Biochemist: A tryptophan sits in a loop of our target, an acylphosphatase from Bacteroidota, and we have an 89-residue minibinder designed against that surface.

The target sequence is: MVKHYNIVVKGKVQGVWYRKSTLEKAWKLDVRGIVKNMSDGNVYIEVEGNKTQLKTFLDWCGKGPELAEVTDVSIEEGDVLPYTMFEIRY

The starting binder is: NLDEVTEEEFQESMRALGKKILRKVESGEIPDDEDTQKVLEMFKENGGFDPEEEVDDSELMKNEVFKKVLEKHFPTFYKHLMEWKRRNQ

Structure prediction before any mutation:
């Protein structure tokens, strides 16, 4: 069963290639959605996949790329959207 | 959309790298060895710890010890940094 999560990642997460690393991870896991920088310094993600894919993806979000310093990951379930790939949004 | 990181963001990432190396040496995650100390000194000499000073990455990118330490302990960042440098030359 496919689920959809809306995710807000807080910390030192912009300017550390977080979005690009998220895209690479999403492609490896074959999940769909988007990642974008928010004006408040956070990173916003929407992700869709099965339970196993999403568990792995969410665990990664809490770590991020090597220079990231993640302090909080907020997760909210939402309705499944017709995403067909994972993309960086601007 | 091809460049995720602007020049200002690159400067911030280089300062973050210097601080992260220092923190990881202090915690024991990275050995406090001769190579690592050379890298930390290079950051001190090239502006990596002063928020008002621009990082001079030209000397850092030429140094084989710097690349060795970065590739070993920050391989994903190293990959992205080398790709960014190639696109912005």
């Amino acid at each position: 069963m496919v689920k959809h999560y809306n995710i807000v990642v807080k910390g030192k997460v912009q300017g550390v290639w977080y979005r690009k690393s998220t895209l690479e991870k999403a492609w490896k896991l074959d999940v769909r959605g988007i990642v974008k920088n928010m004006s408040d310094g956070n990173v916003y993600i929407e992700v869709e996949g099965n339970k196993t894919q999403l568990k792995t993806f969410l665990d990664w979000c809490g770590k991020g790329p090597e220079l990231a310093e993640v302090t909080d990951v907020s997760i909210e379930e939402g309705d499944v959207l017709p995403y067909t790939m994972f993309e960086i949004r601007y | 959309n091809l460049d995720e990181v602007t020049e200002e963001e690159f400067q911030e990432s280089m300062r973050a790298l210097g601080k992260k190396i220092l923190r990881k040496v202090e915690s024991g995650e990275i050995p406090d060895d001769e190579d690592t100390q050379k890298v930390l000194e290079m950051f001190k000499e090239n502006g990596g710890f002063d928020p008002e000073e621009e990082v001079d990455d030209s000397e850092l990118m030429k140094n084989e010890v710097f690349k060795k330490v970065l590739e070993k302990h920050f391989p994903t960042f190293y990959k992205h940094l080398m790709e960014w440098k190639r696109r912005n030359q």

How do they meet?

Structural biologist: That tryptophan, target Trp17, touches binder Val5, Ser13, Phe77, His80 and Trp84. Nearby, the target offers hydrophobic Leu67 and charged residues including Arg19, Lys20, Glu24, Glu66 and Glu69. Every structure here, like every gain, loss or lack of effect, is a computational estimate rather than a measurement.

Biochemist: Take the binder mutant N1L+E4Q+F74Y. What do the original residues touch?

Structural biologist: All three lie in loops. Asn1 grazes target Tyr90, Glu4 forms a salt bridge with target Arg19 and contacts target Lys20, and Phe74 rests on target Glu66 and Leu67. Predicted binding is reduced, and no reliable complex emerges. Losing the charge at position 4 might matter, but the three effects cannot be separated.

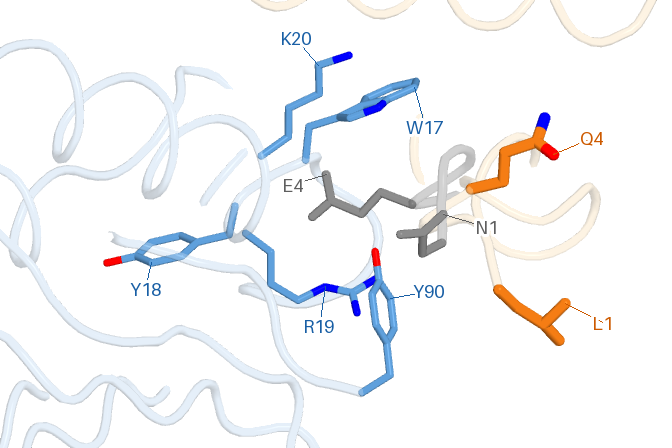
E4Q and N1L overlaid on the earlier design's pose near target Arg19, Lys20 and Tyr90, with old side chains gray, new ones orange and target residues blue. Only one of the repeated predictions is pictured each time, with dashes for its possible hydrogen bonds; the discussion ignores those that don't recur across predictions.

Biochemist: What about R23D, on the starting design?

Structural biologist: Binder Arg23, in helix 1, forms a salt bridge with target Glu69. Predicted binding is essentially unchanged. Asp23 puts a negative charge near that glutamate, so the original pairing probably contributes little. The starting design stays.

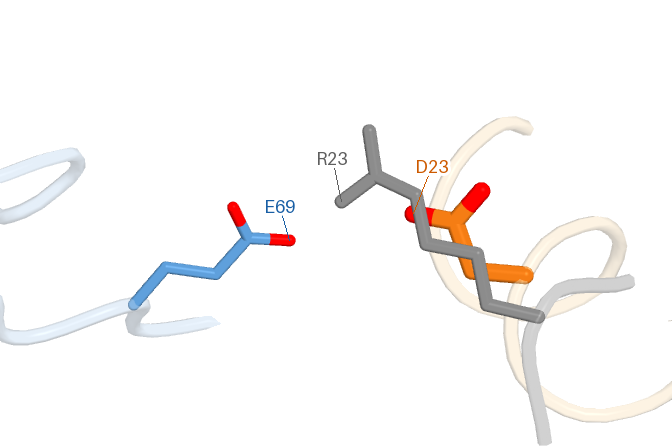
R23D beside target Glu69.

Biochemist: And H80E?

Structural biologist: Binder His80, in helix 5, lies against target Trp17, Lys20 and Ser21 and hydrogen-bonds to target Glu24. The mutation is predicted to improve binding, making this the best design so far. Glu80 still touches Trp17 but sits near the like charge of Glu24, which hardly explains a gain. The benefit may come from shifts elsewhere: binder Ser13 gains a hydrogen bond to Trp17, and binder Val5 and Glu12 reach target Lys20 and Gly15, respectively, although salt bridges to target Glu24 and Glu69 are lost.

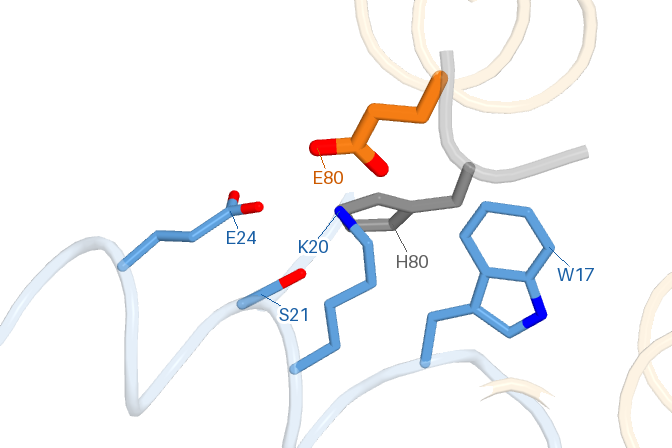
H80E with target Trp17, Lys20, Ser21 and Glu24.

Biochemist: With H80E carried forward, how does E9V fare?

Structural biologist: In this design, binder Glu9 in helix 1 lies against target Trp17 and pairs with target Arg19. The mutant is predicted to bind much worse, with no dependable placement on the target. Valine can supply a hydrophobic surface but no salt bridge, which may be why.

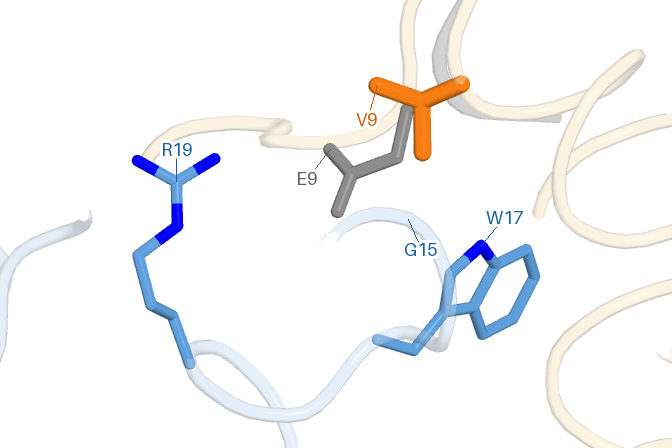
E9V near target Gly15, Trp17 and Arg19.

Biochemist: And E9T, with a polar side chain there?

Structural biologist: It replaces the same contacts with target Trp17 and Arg19. Predicted binding is sharply reduced, and the pose is again uncertain. A hydroxyl apparently cannot stand in for a long, charged side chain. Threonine and valine also branch close to the backbone, which suits helices poorly.

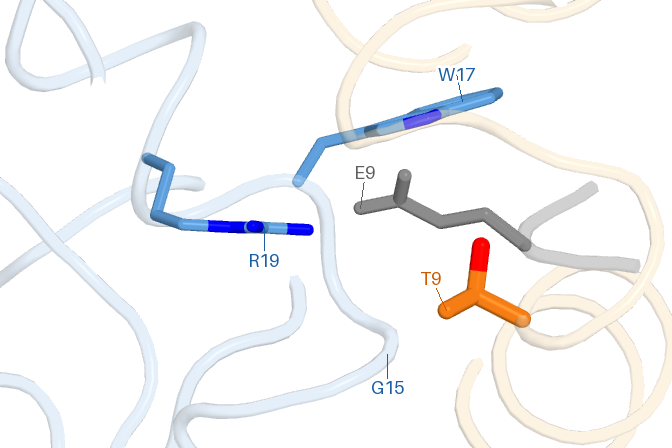
E9T near target Gly15, Trp17 and Arg19.

Biochemist: What does F77P do?

Structural biologist: Binder Phe77, in helix 5, contacts both target Trp17 and Leu67, while its backbone hydrogen-bonds to target Glu66. Proline is predicted to impair binding severely, leaving no credible complex. It removes both the aromatic ring and the backbone NH, and could distort the helix too.

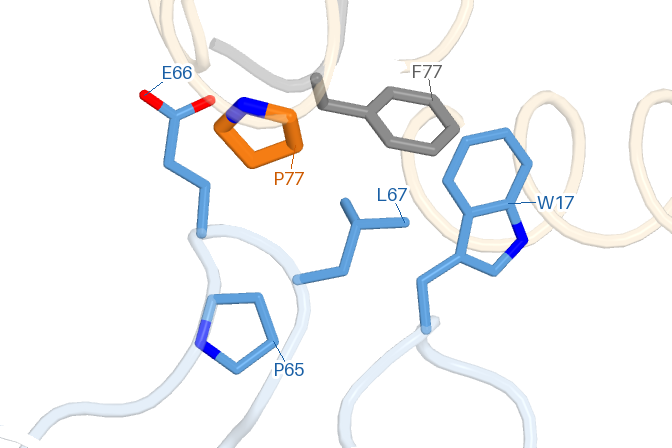
F77P overlaid on the earlier design's pose near target Trp17, Glu66 and Leu67.

Biochemist: How about L2W+E12D+L81K?

Structural biologist: Binder Leu2, in a loop, brushes target Leu23. Glu12 in helix 1 rests on target Gly15, and Leu81 in helix 5 only skims target Trp17. Predicted binding stays about level. Trp2 now lies against target Trp17 and Lys20, while Asp12 and Lys81 keep their predecessors' contacts. The added packing may be worth little, or the effects may cancel. These mutations are not kept.

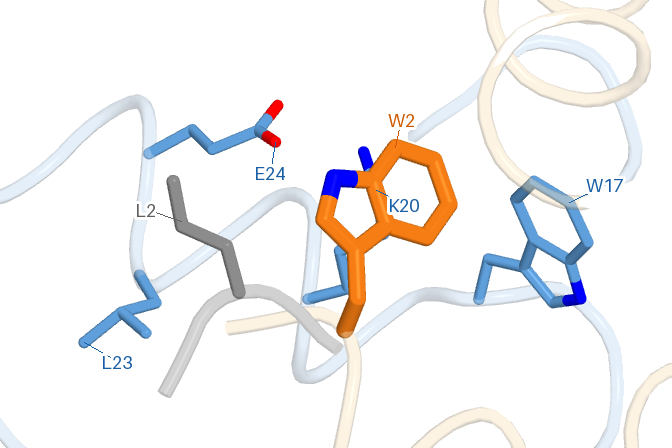
L2W with target Trp17, Lys20, Leu23 and Glu24.

Biochemist: What happens with V5F?

Structural biologist: Binder Val5, in the N-terminal loop, sits against target Trp17 and Lys20. Predicted binding is greatly reduced, and the binder finds no convincing position. The space that accommodates valine may be too tight for a ring.

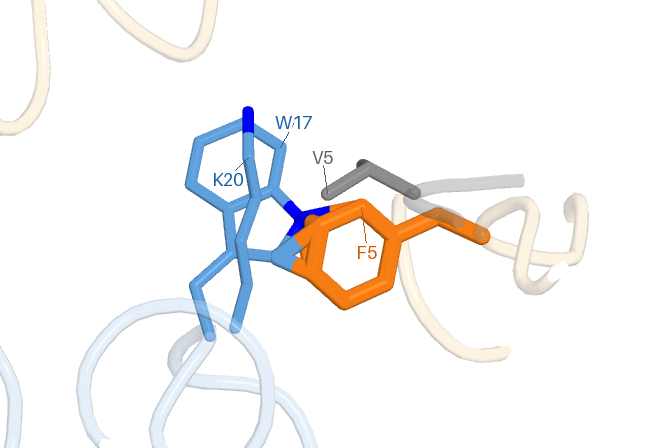
V5F beside target Trp17 and Lys20.

Biochemist: And E9L+L17A+R23H, all in helix 1?

Structural biologist: Binder Glu9 contacts target Trp17 and Arg19, and binder Leu17 touches target Leu67. Binder Arg23 pairs with target Glu69 while lying near the like charge of target Lys12. This mutant is predicted to bind far worse, with no reliable pose. Losing Glu9 could suffice, given the single mutants, but the other two may contribute.

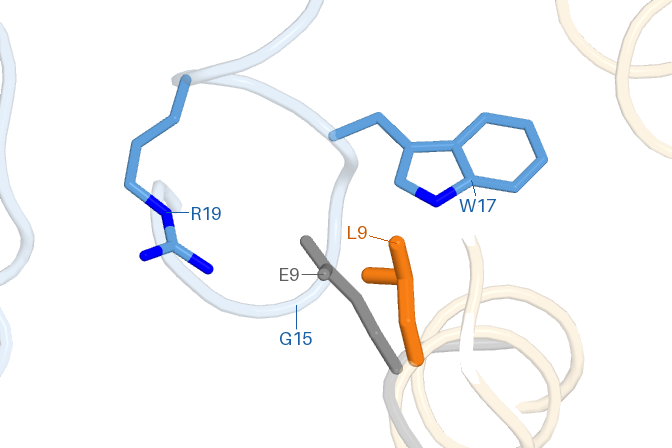
E9L near target Gly15, Trp17 and Arg19.

Biochemist: What about F77L?

Structural biologist: It replaces the binder ring that spans target Trp17 and Leu67. The mutation is predicted to impair binding heavily, and no trustworthy complex forms. Leucine is hydrophobic and keeps the backbone NH, so the size and flat shape of phenylalanine seem to matter, which also fits the proline result.

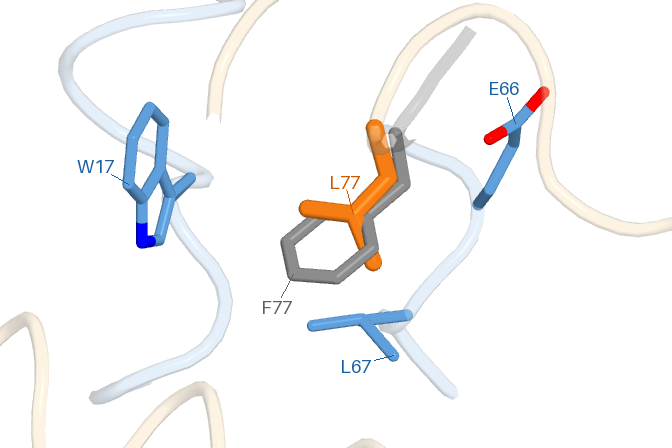
F77L with target Trp17, Glu66 and Leu67.

Biochemist: And V5Y?

Structural biologist: Here again, the binder's valine touches target Trp17 and Lys20. Predicted binding is much reduced, without a dependable pose. Tyrosine and phenylalanine fare alike, pointing to bulk as the likely problem.

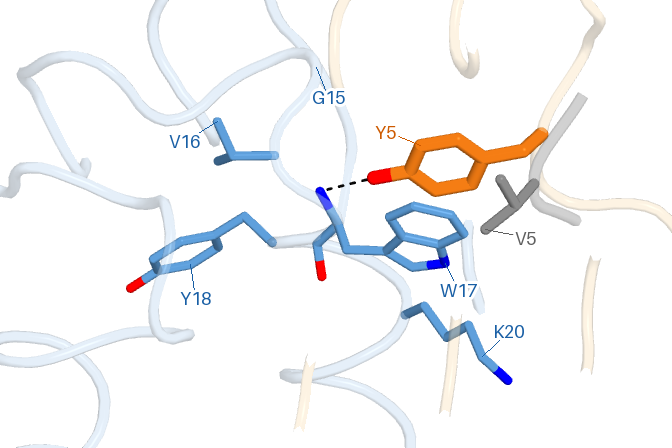
V5Y near target Gly15, Trp17, Tyr18 and Lys20.

Biochemist: How does L17G compare?

Structural biologist: Binder Leu17 makes a hydrophobic contact with target Leu67. The mutant is predicted to bind far worse, and its placement is uncertain. Glycine removes that contact and may also loosen helix 1, so the cost could lie partly in the binder's own fold.

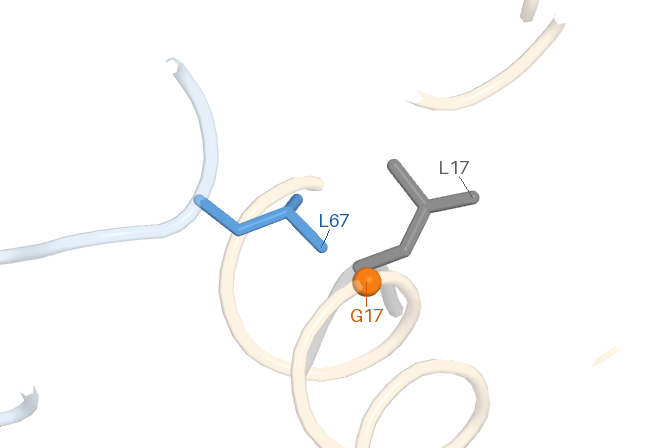
L17G beside target Leu67.

Biochemist: What of E12S+S13D+F74A?

Structural biologist: Binder Glu12 rests on target Gly15. Binder Ser13 shares a backbone hydrogen bond with that glycine, and both touches and hydrogen-bonds to target Trp17. Binder Phe74 covers target Glu66 and Leu67. Together the mutations are predicted to impair binding greatly, giving no credible pose. A charge crowded against Trp17 or the loss of the Phe74 ring could be responsible, but neither is isolated.

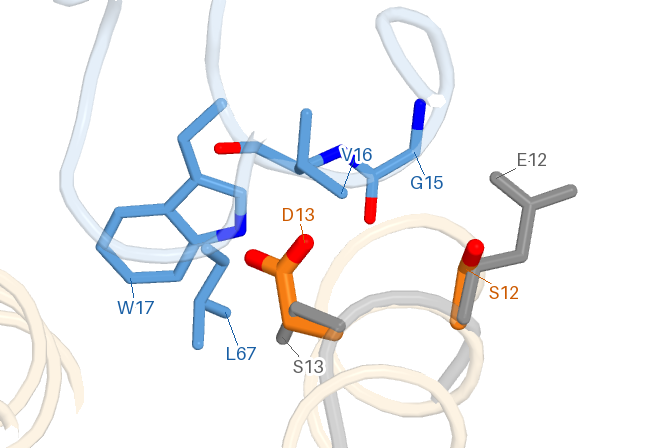
S13D and E12S overlaid on the earlier design's pose near target Gly15, Val16, Trp17 and Leu67.

Biochemist: And A16W?

Structural biologist: Binder Ala16, in helix 1, makes only glancing contact with target Gly15 and Val16. Predicted binding is greatly improved, and this becomes the best design so far. Trp16 lies against target Lys12, Val16, Leu67 and Glu69 and hydrogen-bonds to the Leu67 backbone. It probably fills space that alanine leaves empty while also satisfying a polar group.

Binder Glu12 gains a salt bridge to target Lys12, and binder Glu9 gains contact with target Gly15 and a hydrogen bond to the Trp17 backbone. In exchange, binder Leu17 largely leaves Leu67, and binder Lys20 loses hydrogen bonds to the target backbone.

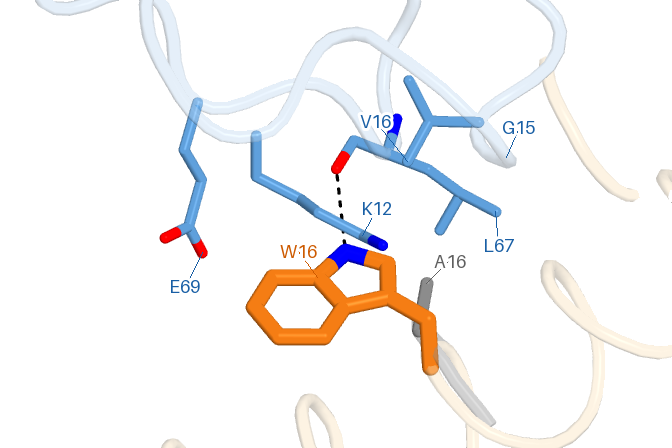
A16W with target Lys12, Val16, Leu67 and Glu69.

Biochemist: Building on H80E+A16W, what does D3M+E9P+L17H do?

Structural biologist: Binder Asp3, in a loop, grazes target Tyr90, and binder Leu17 now only brushes target Leu67. Binder Glu9 engages target Gly15, Trp17 and Arg19. The mutant is predicted to bind much worse, with no convincing complex. Proline is a plausible culprit, since it removes the glutamate and can disrupt a helix, though it is not tested alone.

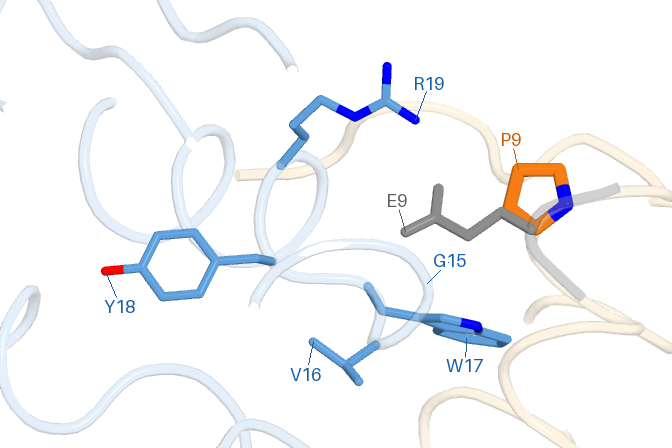
E9P overlaid on the earlier design's pose near target Gly15, Trp17 and Arg19.

Biochemist: And L2F+E12A+L17E?

Structural biologist: Binder Leu2 has no persistent target contact, Glu12 pairs with target Lys12 and touches Gly15, and Leu17 skims target Leu67. Predicted binding is severely reduced, and the pose is unreliable. Alanine cannot keep the salt bridge, and glutamate may sit badly in a formerly hydrophobic spot. Either could contribute.

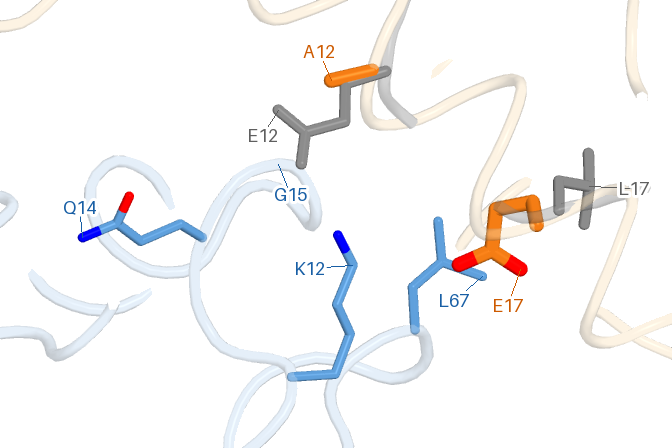
E12A and L17E overlaid on the earlier design's pose near target Lys12, Gly15 and Leu67.

Biochemist: What about T6S+D57Y+N63D?

Structural biologist: Binder Thr6 and Asn63 are in loops and Asp57 is in helix 3, and none consistently touches the target. The combination is predicted to improve binding, so all three join the best design so far. The new residues make no lasting target contact either, and binder Lys20 stops packing against target Leu67. The contacts do not explain the gain, and no single mutation can take the credit.

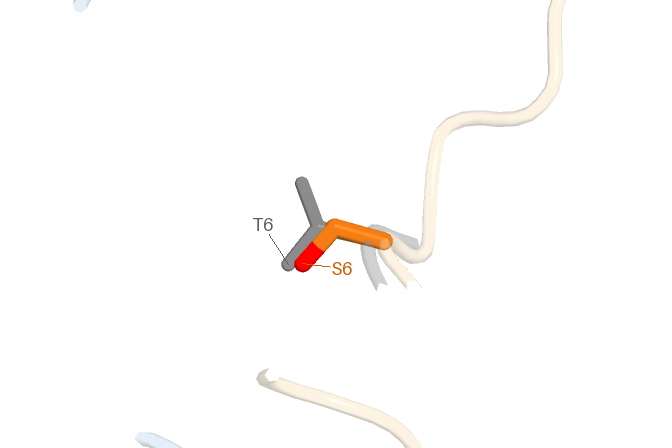
T6S, with no target residue close enough to be drawn.

Biochemist: On that background, how does E4N+E9N+K20M fare?

Structural biologist: Binder Glu4 now lies against target Lys20, Leu23 and Ile88, and Glu9 still engages target Gly15, Trp17 and Arg19. Binder Lys20, in helix 1, pairs with target Glu69 and hydrogen-bonds to the Leu67 backbone. These mutations are predicted to impair binding drastically, and no dependable pose remains. Neither salt bridge can survive the loss of charge, which is a likely reason, although the individual costs are unknown.

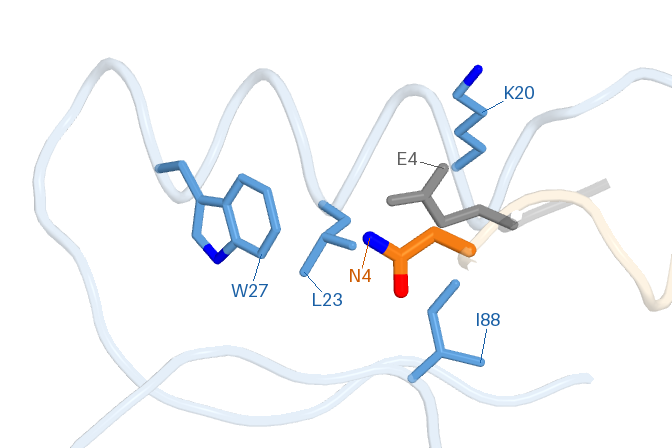
E4N near target Lys20, Leu23, Trp27 and Ile88.

Biochemist: And E12R?

Structural biologist: Binder Glu12 forms a salt bridge with target Lys12 and rests on target Gly15. The mutant is predicted to bind far worse. Arg12 still touches Gly15, but the salt bridge is gone, and binder Glu4 loses target Ile88. Binder Lys20 regains contacts around target Leu67, apparently without compensating. An acid seems to suit this position, consistent with aspartate being tolerated in an earlier combination.

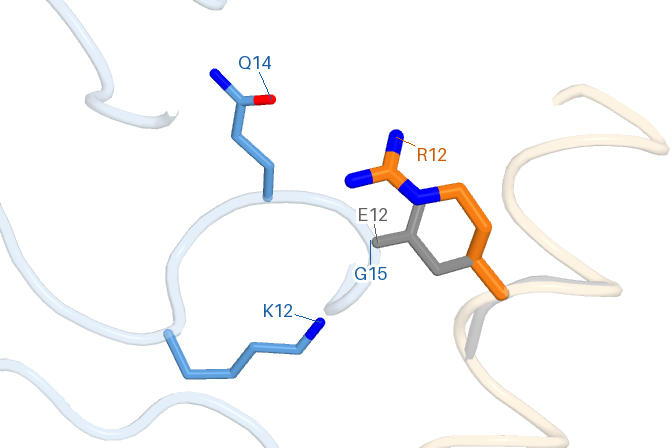
E12R with target Lys12, Gln14 and Gly15.

Biochemist: Which design comes out best overall?

Structural biologist: The one carrying T6S+A16W+D57Y+N63D+H80E. It is predicted to bind far better than the start, with a confidently modelled interface.

Its sequence is: NLDEVSEEEFQESMRWLGKKILRKVESGEIPDDEDTQKVLEMFKENGGFDPEEEVDYSELMKDEVFKKVLEKHFPTFYKELMEWKRRNQ

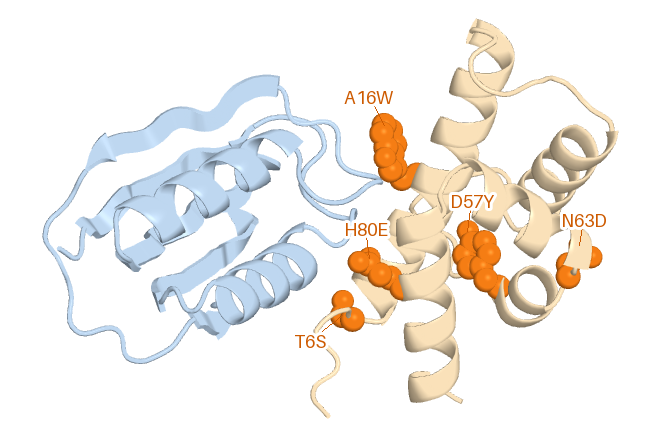
The final complex, with the target pale blue, the binder pale orange and side chains that differ from the start as orange spheres.

Biochemist: So what does this target want from a binder?

Structural biologist: The predictions favor close packing around target Trp17 and Leu67. On the binder, that means phenylalanine at 77 to span both, compact valine at 5, and tryptophan at 16 to cover target Val16 and Leu67 and hydrogen-bond to the backbone. Binder Ser13, Phe74 and Trp84 complete that surface, though none is tested alone.

They also favor glutamates at binder positions 9 and 12, facing target Arg19 and Lys12. Glutamate is preferred over histidine at 80 for less clear reasons, while the salt bridge from 23 looks dispensable. The changes to avoid, by these predictions, are aromatic rings at 5, uncharged replacements at 9, arginine at 12, glycine at 17, and leucine or proline at 77.